Interviewer: A metalloproteinase cleft offers exposed backbone, metal-binding histidines, and a rim of mixed acidic, polar and greasy groups. How does a small protein satisfy them together? The target is atrolysin-D, a snake venom metalloproteinase from Crotalus atrox.

Its sequence is: QQNLPQRYIELVVVADHRVFMKYNSDLNTIRTRVHEIVNFINGFYRSLNIHVSLTDLEIWSNEDQINIQSASSDTLNAFAEWRETDLLNRKSHDNAQLLTAIELDEETLGLAPLGTMCDPKLSIGIVQDHSPINLLMGVTMAHELGHNLGMEHDGKDCLRGASLCIMRPGLTKGRSYEFSDDSMHYYERFLKQYKPQCILNKP

The starting minibinder, of 81 residues, is: MTAKELLKEFNERVKEIGSGDEEEEKKKYAELVLEAIKRLRENPEDEAKDIISVLKYLYELVMEAIENGENWFLPFFEDYK

This is the structural model for those sequences.
């Protein structure tokens, strides 16, 4: 924990139309799944003294609000534009994560820019709905949030005790995941250099 | 060289910006962004257009930070597989 200050992330999760259809148009199923994912995320971020609050879940039940594409960079760019020009004007939040049921190219599970937490355009990530196991979805979204918070990848074989490191470059399936000491140091550096103001406030 | 390969090269060069004077780091980053945009404009792919749009935004961010003497961080992109 290394004397990290308490921080708060106000998160919006956006579920695309493919997610809506994948779960048989059952809003309660999607809502329950996303709440469980955020519960896992909070478990992971407790060691960094970060609380993540799901301030809203937006489900594109009628149609996608952007052009969702299998090319992950195109989808990320489209989401960035929509988040800045539409979502941010309607809902106060620090970060937005797109949950998509499209299969992203090149086996990509998620994509996010590094060190952009609080940026009105780039405080975002995209996450493929790749597993029915909420722990694994929590790891994936925590990983993208970690990038937004300045964390670079761990080595591919990174372990923290018996736990798999969340910032590994690829997902290895296991039972326990934690942020590495390197991840904590990247985050501490991000706080000192960038001083993100939007995560100071309690929700 | 494809737009994705150029972006990967950009990310690697950003990671190589050494520690030191923050003002010098911002200038090096700005130079890398402009170089990447120039090389991508030579690429006929539609994919290059979207990447150029993001790079232009990043250029505006770093130039604002330089102009105002603001704290900044070196944005780049990472895939999770």
């Amino acid at each position: 924990q290394q004397n990290l200050p308490q921080r708060y992330i106000e998160l919006v999760v956006v579920a695309d139309h493919r997610v809506f259809m994948k779960y048989n148009s059952d809003l309660n199923t999607i809502r329950t799944r996303v709440h469980e994912i955020v519960n896992f995320i909070n478990g992971f971020y407790r060691s960094l003294n970060i609380h993540v609050s799901l301030t809203d879940l937006e489900i594109w039940s009628n149609e996608d609000q952007i052009n969702i594409q299998s090319a992950s960079s195109d989808t990320l760019n489209a989401f960035a534009e929509w988040r800045e020009t539409d979502l941010l004007n309607r809902k106060s939040h620090d970060n937005a994560q797109l949950l998509t049921a499209i299969e992203l190219d090149e086996e990509t599970l998620g994509l996010a820019p590094l060190g952009t937490m609080c940026d009105p355009k780039l405080s975002i990530g995209i996450v493929q709905d790749h597993s029915p196991i909420n722990l694994l979805m929590g790891v994936t979204m925590a990983h993208e949030l970690g990038h937004n918070l300045g964390m670079e990848h761990d080595g591919k074989d990174c372990l923290r005790g018996a736990s798999l490191c969340i910032m590994r470059p690829g997902l290895t399936k296991g039972r326990s995941y934690e942020f590495s000491d390197d991840s904590m140091h990247y985050y501490e550096r991000f706080l000192k250099q960038y001083k993100p103001q939007c995560i100071l406030n309690k929700p | 060289m494809t737009a994705k390969e150029l972006l990967k090269e950009f990310n690697e060069r950003v990671k190589e910006i050494g520690s030191g004077d923050e003002e010098e780091e911002k200038k090096k980053y700005a130079e890398l962004v402009l170089e990447a945009i120039k090389r991508l404009r030579e690429n006929p792919e539609d994919e290059a257009k979207d990447i150029i749009s993001v790079l232009k935004y990043l250029y505006e961010l770093v130039m604002e930070a330089i102009e105002n003497g603001e704290n900044w961080f070196l944005p780049f992109f990472e895939d999770y597989k």

Designer: We can compare each variant with the incumbent, the best design so far. All structures and binding outcomes here are computed predictions, unsupported by experiment.

Interviewer: What does Tyr80Met do in the binder's strand?

Designer: Tyr80 pairs its backbone with target Leu109 and Gly110, and nestles against Gly110, Thr140, His143, Pro169, Gly170 and Leu171. The variant is less likely to bind, by the model. It has no reliable placement, so I can only infer that flexible methionine replaces the broad ring poorly.

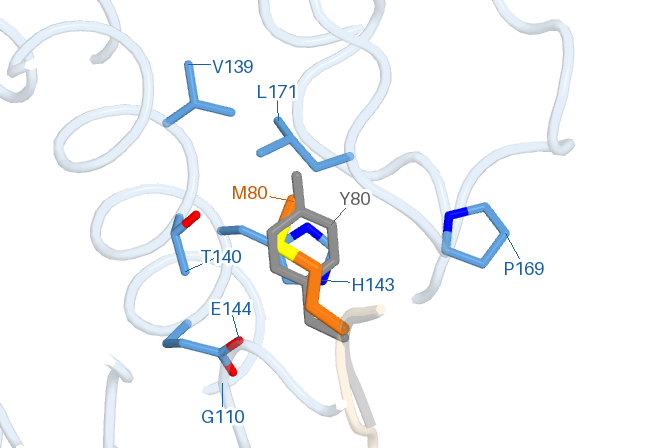
Tyr80Met is shown with the old side chain gray, the new one orange, and target residues including Thr140, His143 and Leu171 blue. Here and below, any dashes link polar atoms that lie close in one sampled model; the text counts only contacts that most of the models share.

Interviewer: And Lys81Asn, at the binder's end?

Designer: Lys81 hydrogen-bonds to the backbone of target Glu106 and shares a backbone bond with Pro169. Predicted binding is about the same, so the incumbent stays. Asn81 makes backbone bonds with target Pro169 and Leu171, perhaps offsetting the lost Glu106 bond.

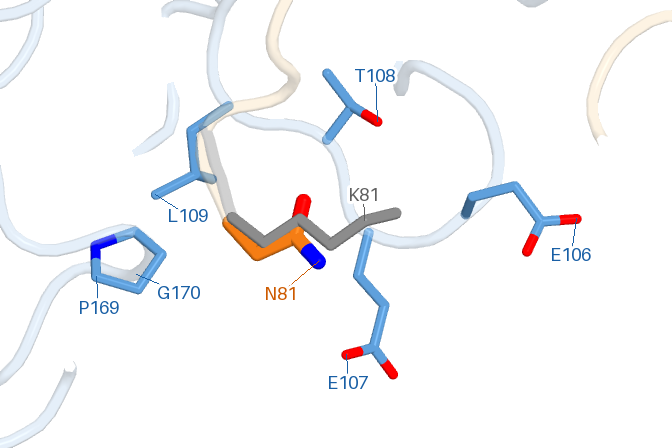
Lys81Asn is shown near target Glu106, Pro169 and Gly170.

Interviewer: What about Pro75Phe, in the loop before the strand?

Designer: Pro75 only grazes target Leu114 and Thr116. The model finds the variant about as likely to bind, and proline remains. Phe75 rests against target Gly115 and Thr116, so extra contact here apparently adds little.

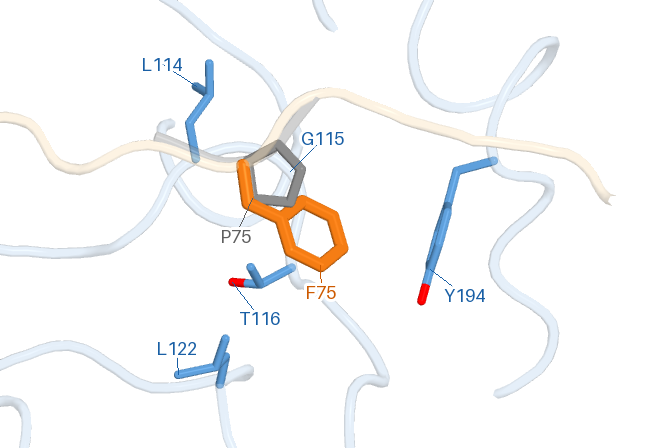
Pro75Phe appears beside target Leu114, Gly115 and Thr116.

Interviewer: How does the charge reversal Lys81Glu fare?

Designer: It replaces the lysine bonded to the backbones of target Glu106 and Pro169. By the model, it is probably less likely to bind. Its placement is uncertain, though an acid might be unwelcome near target Glu106 and Glu107.

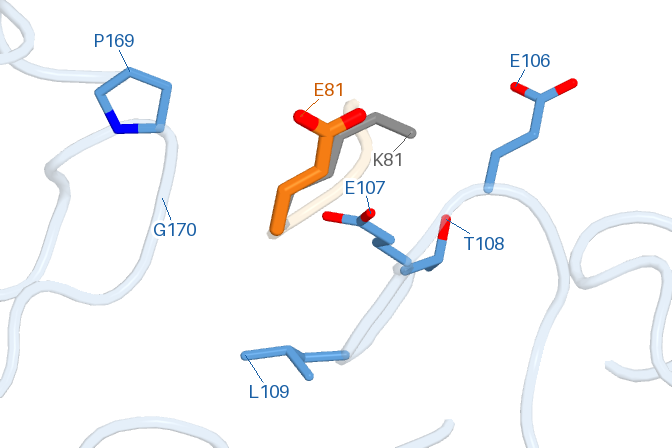
Lys81Glu is drawn with target Glu106, Glu107 and Pro169.

Interviewer: And Tyr80Lys?

Designer: This exchanges the ring lying against target Thr140, His143 and Leu171 for a charged chain. Binding becomes far less likely in the model. No dependable arrangement emerges, but lysine, like methionine, lacks the ring's shape, and burying its charge would presumably cost more still.

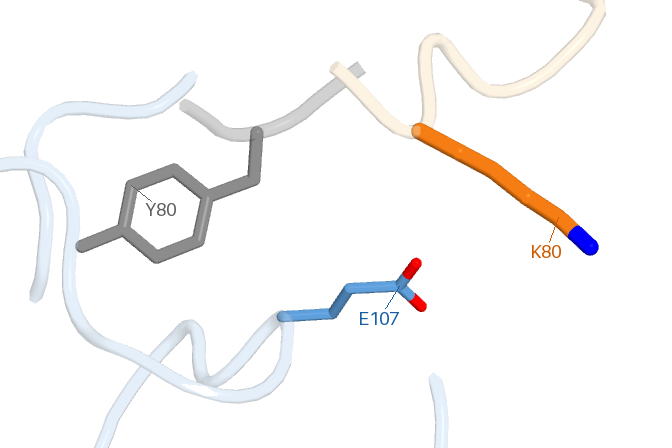
Tyr80Lys is shown with target Glu107, the old binder laid onto the new pose.

Interviewer: What happens with Lys81Ile?

Designer: Again the starting point is lysine's bonds to target Glu106 and Pro169. The model rates this variant less likely to bind and cannot settle on its position. Taken together, the substitutions suggest that this terminus prefers a polar side chain without negative charge.

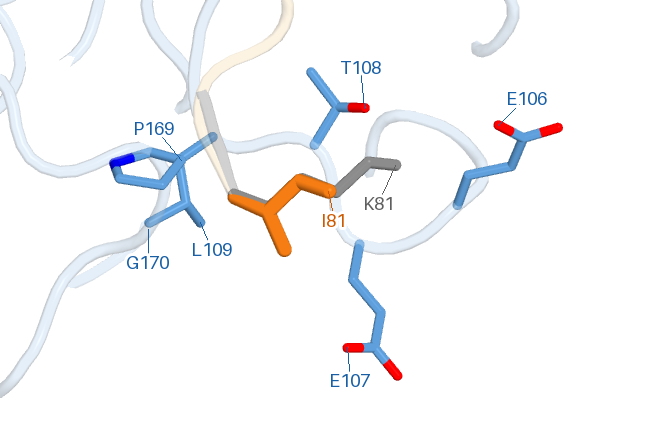
Lys81Ile appears with target Glu106, Thr108 and Pro169.

Interviewer: What about Lys4His, in the binder's first helix?

Designer: Lys4 forms a salt bridge with target Glu106. The variant is far more likely to bind, by the model, and becomes the incumbent. His4 lies against target Ser73 and hydrogen-bonds to it, while binder Lys8 takes over the bridge. The compact polar ring plausibly adds an anchor without sacrificing the charge pair, although binder Glu78 loses a hydrogen bond to target His153.

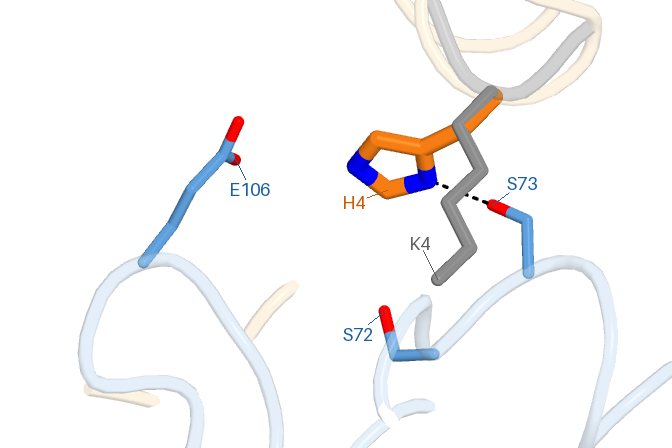
Lys4His is shown with target Ser72, Ser73 and Glu106, the old binder laid onto the new pose.

Interviewer: With His4 carried forward, what does Asp79Ser do in the strand?

Designer: Asp79 sits near the like charge of target Glu106 and has a backbone hydrogen bond with His153. Serine makes binding less likely in the prediction. It only brushes target Thr108, Gly110, Leu111, His153 and Pro169, so the lost bond may outweigh any relief from repulsion.

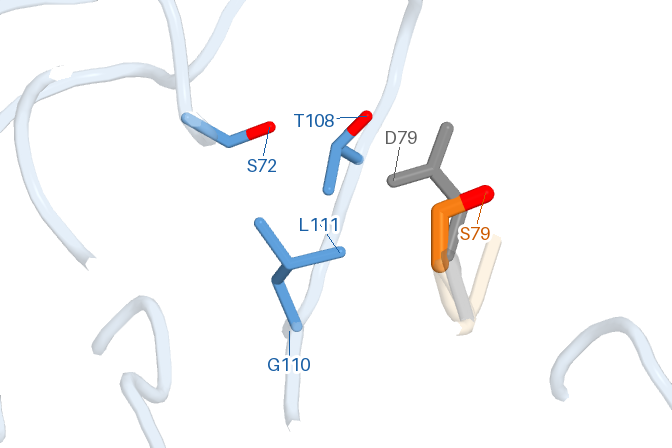
Asp79Ser is drawn beside target Thr108, Gly110 and Leu111.

Interviewer: And Asp79Phe?

Designer: The same aspartate, near target Glu106 and bonded to His153, gives way to a ring. The model again finds binding less likely, so aspartate stays. Phe79 leans on target Leu111, but the His153 bond goes and binder His4 stops packing against target Ser73. Those losses may exceed the gains, which include new Glu106 contacts from binder His4 and Lys81.

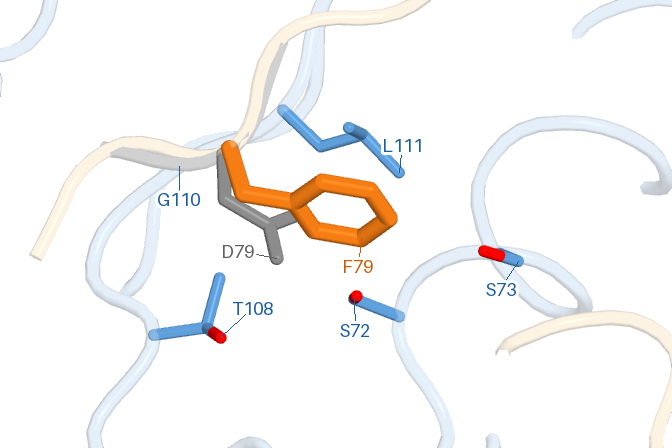
Asp79Phe appears with target Ser72, Ser73 and Leu111.

Interviewer: How about Ile51Asn, in the third helix?

Designer: Ile51 rests against target Ser73 and Asn77. This variant is predicted more likely to bind and takes over as incumbent. Asn51 hydrogen-bonds to target Asp74 and Asn77, and binder Leu7 now meets target Ser73. An amide probably suits this polar patch better than a hydrocarbon does.

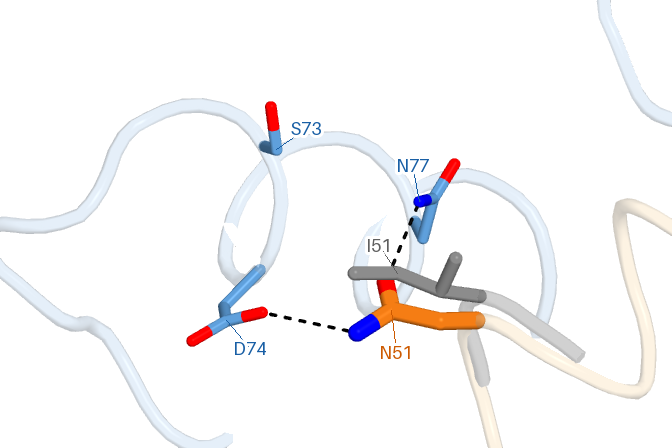
Ile51Asn is shown with target Ser73, Asp74 and Asn77.

Interviewer: On top of Lys4His+Ile51Asn, what does the loop edit Phe73Pro do?

Designer: In this incumbent, Phe73 contacts target Leu114, Gly115 and Gly150. Modelled binding is slightly more likely, and the edit is kept. Pro73 sits against target Gly115 and Tyr194, while binder Pro75 settles onto target Thr116. Proline restricts the backbone, which may steady the loop.

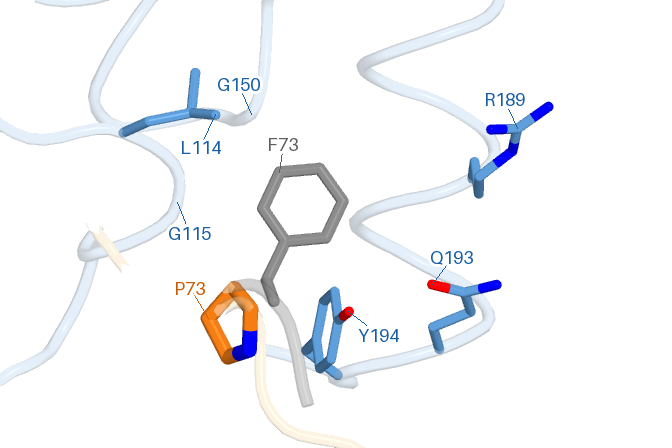
Phe73Pro is drawn among target Leu114, Gly115, Gly150 and Tyr194.

Interviewer: And Leu7Lys, in the first helix?

Designer: Leu7 packs against target Ser73. With lysine the design is less likely to bind, by the model, so leucine stays. Lys7 merely skims target Ser72, Ser73 and Leu111. Binder His4 also shifts to target Glu106, giving up its Ala71 contact and a Ser73 hydrogen bond, which suggests that leucine helps position it.

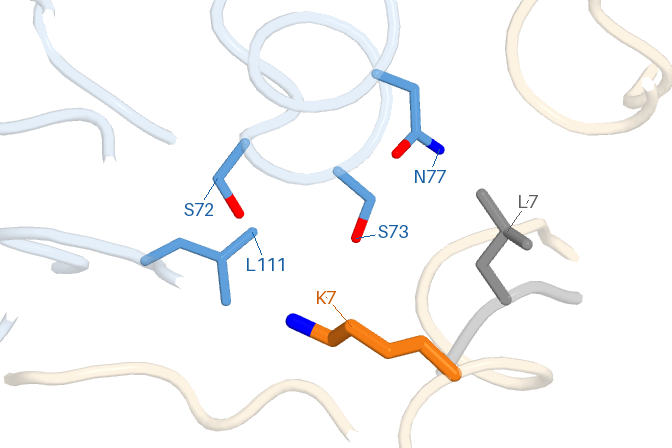
Leu7Lys appears near target Ser72, Ser73 and Leu111.

Interviewer: What does the reversal His4Lys do in this setting?

Designer: His4 now touches target Ala71 and Ser73, bonding to both the serine's side chain and its backbone. The prediction is that binding becomes less likely, and histidine is retained. Lys4 forms salt bridges with target Asp105 and Glu106, but binder Lys8 loses its own bridge and binder Leu7 leaves target Ser73. The close fit around that serine seems worth more than the new charge pairs.

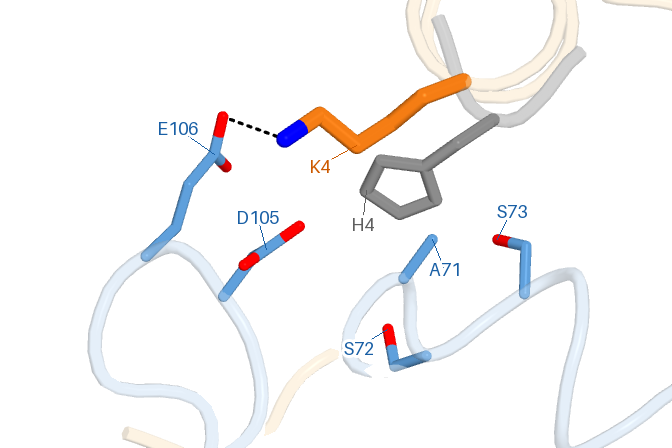
His4Lys is shown with target Ala71, Ser73, Asp105 and Glu106.

Interviewer: What about Asp79Tyr?

Designer: Here Asp79 is still close to target Glu106. The modelled likelihood of binding is essentially unchanged, so the incumbent stands. Tyr79 hydrogen-bonds to target Ser73 and lies against Leu111, while binder His4, Leu7 and Phe77 each lose packing. The hydroxyl may compensate in a way phenylalanine cannot, though the two variants have different backgrounds.

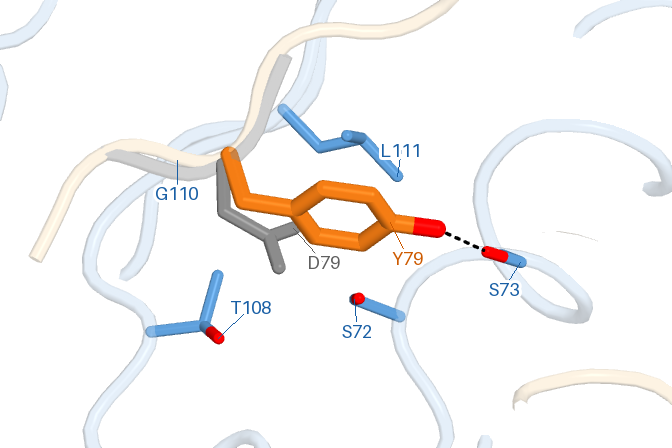
Asp79Tyr is drawn with target Ser73, Thr108 and Leu111.

Interviewer: Which design ranks best overall?

Designer: Lys4His+Ile51Asn+Phe73Pro, which by the model is far more likely to bind than the start and has a confidently predicted interface.

Its sequence is: MTAHELLKEFNERVKEIGSGDEEEEKKKYAELVLEAIKRLRENPEDEAKDNISVLKYLYELVMEAIENGENWPLPFFEDYK

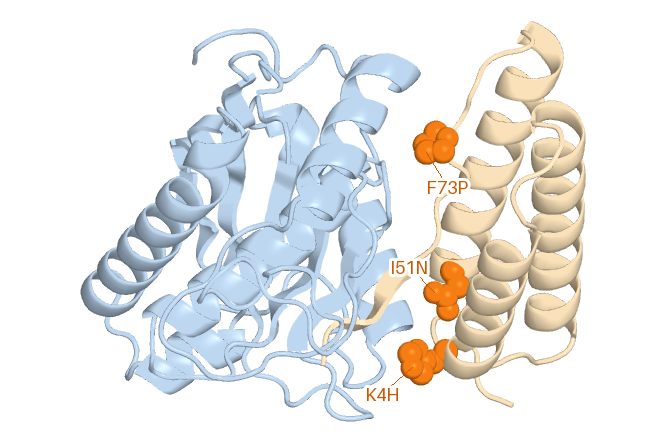
The whole final complex shows the target in pale blue and the binder in pale orange, with the side chains of Lys4His+Ile51Asn+Phe73Pro as orange spheres.

Interviewer: So what does this target want from a binder?

Designer: The predictions favor a segment running along the cleft, with binder Phe76, Glu78 and Tyr80 pairing their backbones with the target's, and the Tyr80 ring against target His143. Beside it, they favor a compact hydrogen-bonding ring at binder position 4 and leucine at 7, both on target Ser73, with binder Lys8 bridging to target Glu106. An amide at 51 suits target Asp74 and Asn77, and proline at 73 helps slightly.

They disfavor methionine and especially lysine at binder position 80, isoleucine and probably glutamate at 81, and lysine at 4 or 7. At 79, serine and phenylalanine fall behind aspartate and tyrosine only matches it, so removing an apparent charge clash need not improve predicted binding.